# A nanobody against YbhB and YbcL

An aspartate in a surface loop of the target, YbhB and YbcL from Gammaproteobacteria, faced both a lysine and another aspartate on the starting nanobody. Around it lay nonpolar loop residues and helices bearing charges of both signs. All structures and binding effects described here were computed, and none was measured.

Target sequence: MAKIQIIVGTVEGTAWKAAQSAAVIMEKLGHQAEVNEETTPQDLLRDSNEILLVCCSTTGNGEIPRNIYPVYSALDNEVLDLSGRRYGVIALGDRGYPRFAHAGLLLEDAFYRSGARRIGDILTIDAQVEDRPHFAAAIWAKDWVNDIGHELH

Starting nanobody: QVQLVETGGGLVQAGGSLRLSCVASGGFSSLKSMGWFRQAPGKERDFVAGINLEKGAAYYQDSVKGRFTISRDNAKNTVYLQMNSLKPEDTAVYYCKARPKRPPGSRDPDDVWGRGTLVTVSS

This is the structural model for those sequences.
């Protein structure tokens, strides 16, 4: 049984809905999953046993949503030390805009540079071809939580 | 290059205080941040506190927030961990860690660890 904190960056709620759908499937599979909509940098450190899952949309300018920017800033400046921590990434974007899914990719790099190690591949979700991003996130989360099981044993 | 030497560990009663020191040989100029990790018997090494050496921003694991304070003395190239209201569950080997500044574009951490100092909190 894994304990997961899902860190959400969103402007219009799409990443939140994707995060909730991922949480539901992971809980059905016997894991603890909490969606944190107002994540502070300190929240990443609240419990060292948590595995971190970033679920982040990208603004029209390719930037990180305002609500998760303090977390990105702390990681990008390497103030937080996440050595020994594990994470996953769901990066939402729209290929009709420049810098597809860029916010999620920036967060992924910041987590890695802060000492954390990713489990599994980055999921990118393209609003141009995926009209139900929350279903895509849930399907991916089912597979991703299996990767957690292999990595942790 | 940079070497880290921890001091200040020891035996203390619950409710007591200790101050750990970590001296960074070669100084802070090549370092981005420093911090403390601890390892209790039979457990993995856990983050305790960290400080950005340029900006002074500090972060803490929730279990120690409000009881522990990380600080720095740039003139002595030393980072401190003031530990107050100590509990038996704080018993661990405490390791100092430094994160060097990285070349642009580098992803791989090049972290440096101290040898550790034992803190024992008796009931």
């Amino acid at each position: 049984m894994a304990k997961i904190q899902i860190i959400v960056g969103t402007v219009e709620g799409t990443a939140w809905k994707a995060a909730q759908s991922a949480a539901v499937i992971m809980e059905k599979l016997g894991h603890q999953a909490e969606v944190n909509e107002e994540t502070t940098p300190q929240d990443l450190l609240r419990d060292s046993n948590e595995i971190l899952l970033v679920c982040c949309s990208t603004t029209g300018n390719g930037e990180i949503p305002r609500n998760i920017y303090p977390v990105y800033s702390a990681l990008d400046n390497e103030v937080l030390d996440l050595s020994g921590r594990r994470y996953g990434v769901i990066a939402l974007g729209d290929r009709g805009y420049p810098r597809f899914a860029h916010a999620g990719l920036l967060l992924e790099d910041a987590f890695y540079r802060s000492g954390a190690r990713r489990i599994g591949d980055i999921l990118t979700i393209d609003a141009q071809v995926e009209d139900r991003p929350h279903f895509a996130a849930a399907i991916w989360a089912k597979d991703w939580v299996n990767d957690i099981g292999h990595e942790l044993h | 290059q940079v070497q880290l030497v921890e001091t200040g560990g020891g035996l203390v009663q619950a409710g007591g205080s200790l101050r750990l020191s970590c001296v960074a040989s070669g100084g802070f100029s090549s370092l981005k941040s420093m911090g403390w990790f601890r390892q209790a018997p039979g457990k993995e090494r856990d983050f305790v506190a960290g400080i950005n050496l340029e900006k002074g921003a500090a972060y803490y694991q929730d279990s120690v927030k409000g009881r522990f304070t990380i600080s720095r003395d740039n003139a002595k190239n030393t980072v401190y961990l003031q530990m107050n209201s100590l509990k038996p569950e704080d018993t661990a080997v405490y390791y100092c860690k430094a994160r060097p500044k990285r070349p642009p574009g580098s992803r791989d951490p090049d972290d440096v660890w101290g040898r550790g100092t034992l803190v024992t909190v008796s009931s």

Residues are numbered sequentially along each chain, without an antibody numbering scheme. The binder's CDR3 loop approached the target's Glu78, Asp81 and the stretch from Glu108 to Ser114. CDR1 lay against Asn77 and Glu78, while CDR2 and the framework covered Leu45, Val79 and Leu80. Each mutant was made from the current lead, the best design up to that point, and compared with it.

## 1. R99T

Binding after R99T was predicted to deteriorate sharply. The binder's Arg99, in CDR3, had rested against the target's Ser114, but the mutant had no reliable bound model. Threonine probably lacked the reach and charge suited to this partly acidic surface.

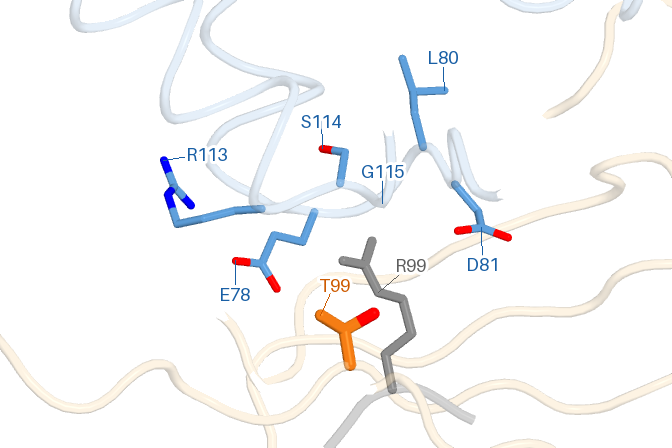
R99T near the target's Glu78, Asp81 and Ser114, with the old side chain gray, the new one orange and target residues blue. Here and below, any dashes link polar atoms that lie close in one sampled model; the text follows the consensus of the predictions, so the two can differ.

## 2. A57D

The A57D mutant's predicted affinity increased. Both alanine and aspartate at this CDR2 position only grazed the target's Val79. Elsewhere, the binder's Asp62 gained a backbone hydrogen bond with the target's Leu45, suggesting an indirect effect on how the framework settled. A57D was carried forward.

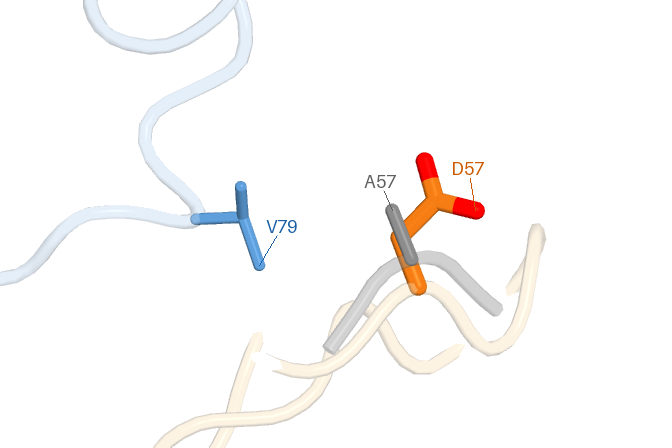
A57D beside the target's Val79.

## 3. R99W

Introducing R99W greatly decreased predicted affinity. In the current lead, the binder's Arg99 formed a salt bridge with the target's Glu78, hydrogen-bonded to the Arg113 backbone and touched Ser114. Tryptophan gave no dependable pose, suggesting that bulk could not replace a flexible, positively charged side chain.

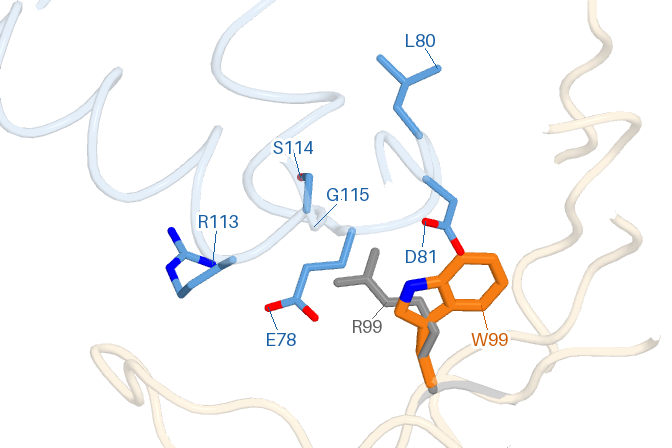
R99W laid onto the earlier design's pose, near the target's Glu78, Arg113 and Ser114.

## 4. R102N

The R102N mutant appeared, by prediction, to bind less strongly than the current lead. Arg102 of CDR3 had paired with the target's Glu78 and hydrogen-bonded to the Arg113 backbone. The shorter, neutral asparagine merely brushed Arg113, and the binder's Arg99 also lost its bond to that backbone. Losing the charge pair probably contributed.

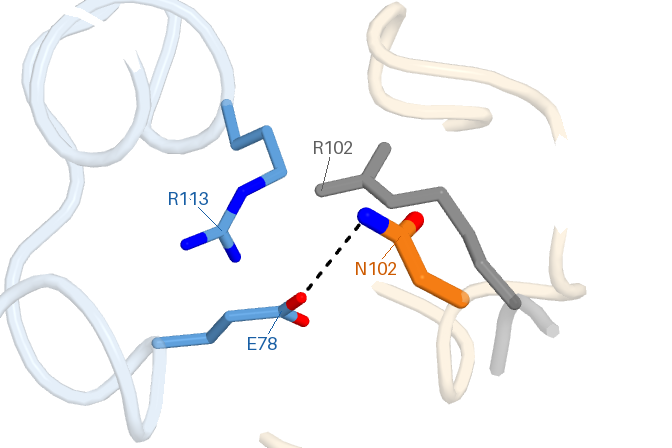
R102N with the target's Glu78 and Arg113.

## 5. R107A

Predicted affinity with R107A was severely compromised. Arg107 of CDR3 had formed salt bridges with the target's Glu108 and Asp109 while lying against Tyr112 and Arg113. Alanine offered neither charge nor reach, and no convincing complex emerged, suggesting that the arginine anchored the loop to this helix.

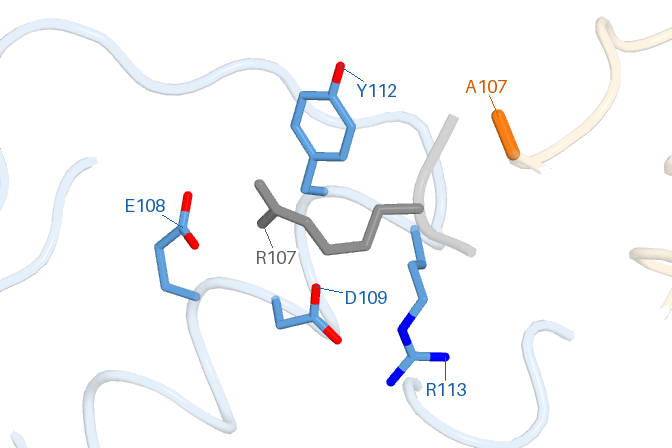
R107A laid onto the earlier design's pose, near the target's Glu108, Asp109 and Tyr112.

## 6. D111P

D111P was expected to weaken binding greatly. Asp111 of CDR3 had sat close to the like-charged Asp81 of the target, yet replacing it left the bound arrangement uncertain. Any relief of repulsion was apparently outweighed, perhaps because aspartate helped shape the loop.

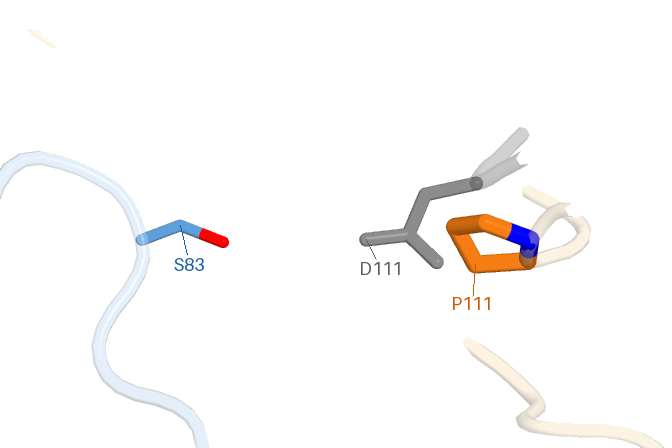
D111P near the target's Ser83.

## 7. P100R

Modelled binding improved after P100R, although neither residue at this CDR3 position made steady contact with the target. The binder's neighboring Arg99 gained a salt bridge with the target's Asp81 and a hydrogen bond to Ser83, while giving up the Arg113 backbone. The binder's Lys32 stopped packing on Asn77 and paired with Glu78, and its Asp62 lost the bond to Leu45.

Removing proline may have freed the loop to place its charges better. P100R joined A57D in the current lead.

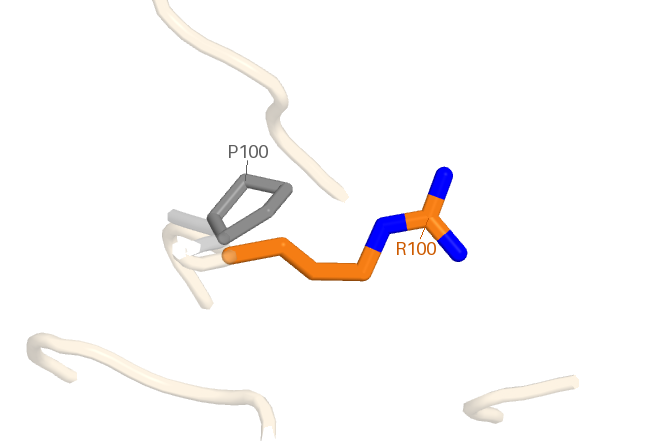
P100R, with no target residue close enough to be drawn.

## 8. A58T

The A58T mutant's computed affinity rose. Alanine at this CDR2 position had no steady partner, and threonine only skimmed the target's Gln42. The binder's Pro109 came to rest on the target's Gly115, while its Phe37 withdrew from Ser83. These small shifts did not clearly explain the gain. A58T was retained alongside A57D/P100R.

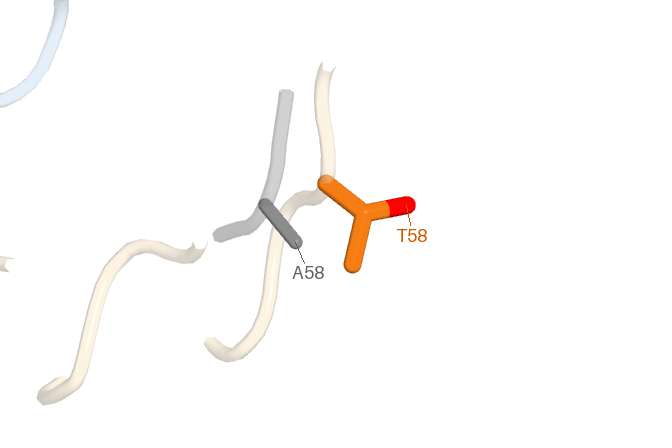
A58T, with no target residue within drawing distance.

## 9. N52S

Introducing N52S left predicted affinity essentially unchanged. Serine, like asparagine, lay against the target's Val79, so either small polar residue seemed adequate at this CDR2 position. The binder's Lys32 lost its salt bridge with Glu78 at no evident cost. The current lead kept Asn52.

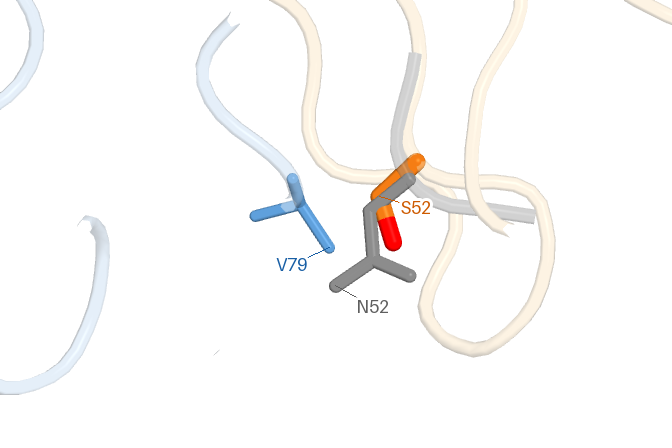
N52S beside the target's Val79.

## 10. R107F

The R107F mutant seemed to bind far less strongly in the model. Phenylalanine preserved packing against the target's Tyr112 but could not pair with Glu108 and Asp109. The binder's Gln61 gained a hydrogen bond to the target's Ser48, while contacts with Glu78, Ser83 and Gly115 were lost. Together with R107A, this suggested that the position needed positive charge as well as bulk.

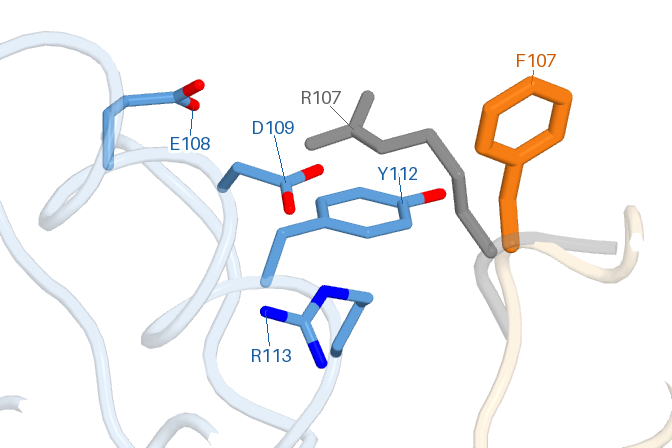
R107F with the target's Glu108, Asp109 and Tyr112.

## 11. D111Q

Predicted affinity fell steeply with D111Q. By this stage the binder's Asp111 hydrogen-bonded to the target's Ser83, which glutamine scarcely reached. Contacts shifted widely, with the binder's Tyr59 moving from the target's Leu45 to Val79 and its Lys32 losing Glu78. As with proline, removing the charge beside Asp81 did not help, suggesting that aspartate's polar and structural roles mattered more.

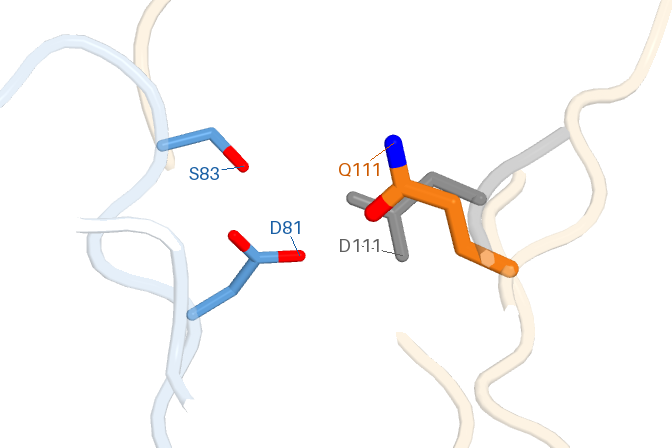
D111Q with the target's Asp81 and Ser83.

## 12. R99W

R99W, now made in the A57D/A58T/P100R background, was again expected to weaken binding severely. The binder's Arg99 had been forming a salt bridge with the target's Asp81 and hydrogen bonds to Ser83 and the backbones of Leu80 and Ser114. Tryptophan yielded no trustworthy pose, probably because its rigid, uncharged ring could not serve this polar network.

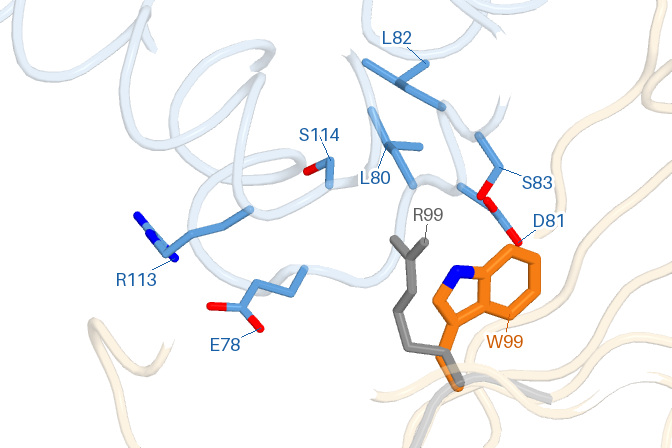
R99W laid onto the earlier design's pose, near the target's Leu80, Asp81, Ser83 and Ser114.

## 13. R99N

Computed binding deteriorated greatly after R99N. Asparagine hydrogen-bonded to the target's Asp81 but lost the salt bridge and the bonds to Leu80, Ser83 and Ser114. New contacts from the binder's framework residues Phe37, Phe47 and Asp62 did not compensate. Across threonine, tryptophan and asparagine, the likely deficit was arginine's combination of length, charge and hydrogen-bond donors.

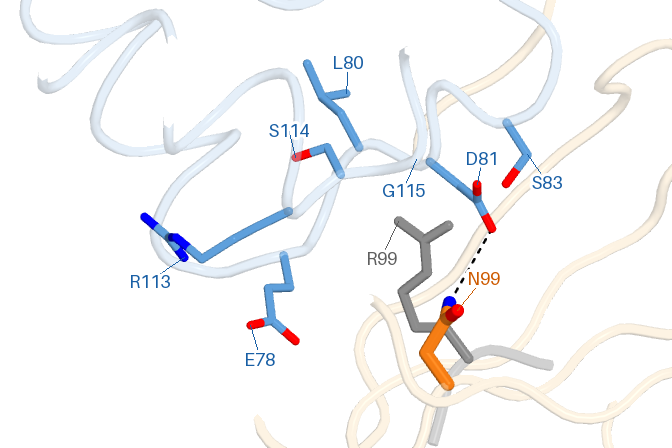
R99N with the target's Leu80, Asp81, Ser83 and Ser114.

## 14. D108L

The D108L mutant's predicted affinity decreased sharply. Asp108 of CDR3 had hydrogen-bonded to the target's Tyr112 and formed a salt bridge with Arg117. Leucine only leaned on Tyr112, and binder contacts with Glu78, Val79 and Ser83 also lapsed. Nonpolar packing seemed a poor exchange for a carboxylate suited to both hydroxyl and positive partners.

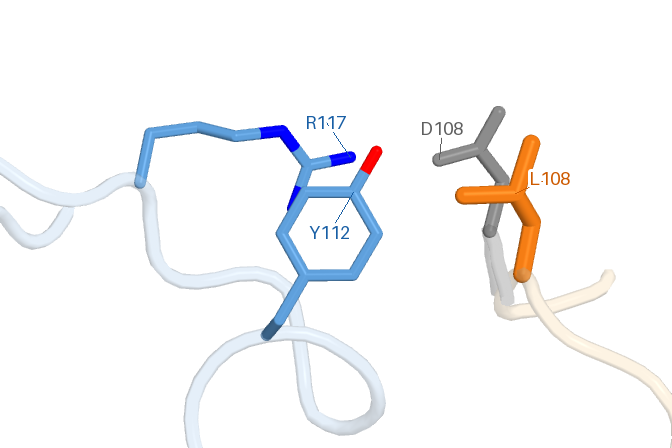
D108L with the target's Tyr112 and Arg117.

## 15. S33G

Introducing S33G lowered modelled affinity. Ser33 of CDR1 had packed against the target's Val79, whereas glycine held no steady contact. The binder's Arg99 also lost its bond to the Leu80 backbone and its packing on Asp81. The small serine side chain may have helped seat the target loop.

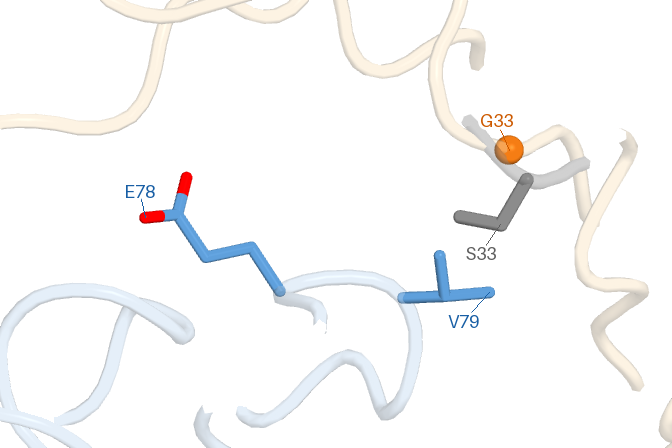
S33G near the target's Glu78 and Val79.

## 16. P109V

The P109V mutant appeared to bind much less strongly than the current lead in the prediction. Pro109 of CDR3 had fitted against the target's Gly115, but valine met Arg113 instead. Despite some new contacts elsewhere, the binder's Lys32, Ser33 and Tyr59 lost Glu78, Val79 and Leu45, respectively. Proline's ring may have held the loop in a favorable shape.

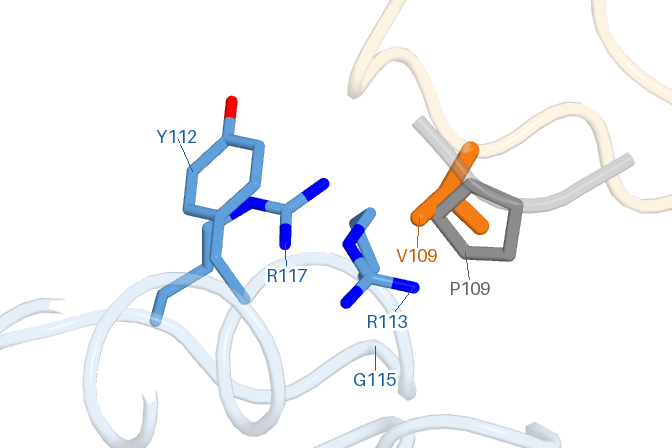
P109V with the target's Arg113 and Gly115.

## 17. R102Y

Expected affinity with R102Y was heavily compromised. The binder's Arg102 had paired with the target's Glu78 and packed against Arg113 despite their like charges. Tyrosine made only glancing contact with either. As with asparagine, loss of the salt bridge was the likely cause.

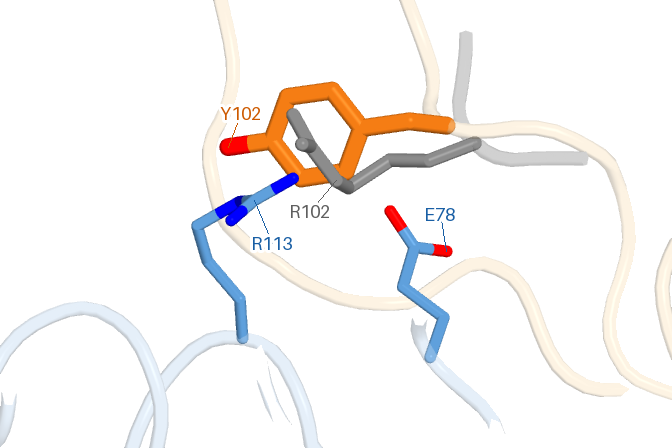
R102Y with the target's Glu78 and Arg113.

## The final design

The best design overall was A57D/A58T/P100R. It was predicted to bind far better than the starting nanobody, with a confidently modelled interface.

Final sequence: QVQLVETGGGLVQAGGSLRLSCVASGGFSSLKSMGWFRQAPGKERDFVAGINLEKGDTYYQDSVKGRFTISRDNAKNTVYLQMNSLKPEDTAVYYCKARRKRPPGSRDPDDVWGRGTLVTVSS

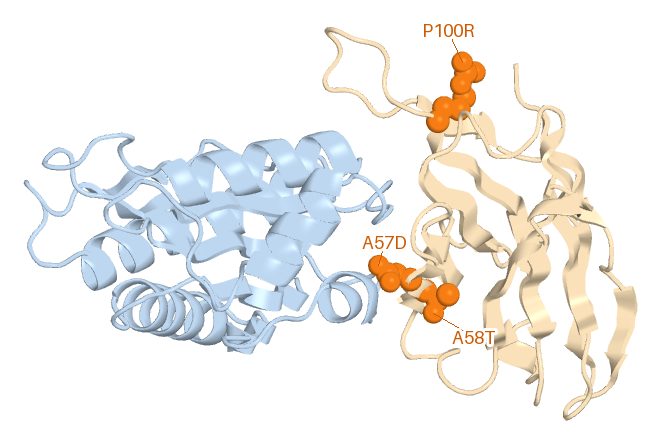
The final complex, with the target pale blue, the binder pale orange and the side chains that differ from the start as orange spheres.

## What the target favored

The predictions favored a CDR3 that matched the target's charges. Binder arginines were preferred at position 99 for Asp81 and nearby hydrogen-bond acceptors, at 102 for Glu78, and at 107 for Glu108 and Asp109. Aspartate suited binder position 108, facing Tyr112 and Arg117, and position 111, facing Ser83. Proline suited position 109, against Gly115.

Around the target's Val79, the models favored small side chains on the binder: serine over glycine at 33, and either asparagine or serine at 52. The binder's Lys97 paired with Asp81, and its Phe47 and Tyr59 covered Leu45, but these residues were never varied.

The predicted gains came from Asp57, Thr58 and Arg100, which had little or no direct contact with the target. The predictions argued against replacing the charged CDR3 contacts with neutral residues, whether small, polar or aromatic, and against removing a charge merely because a like charge lay nearby.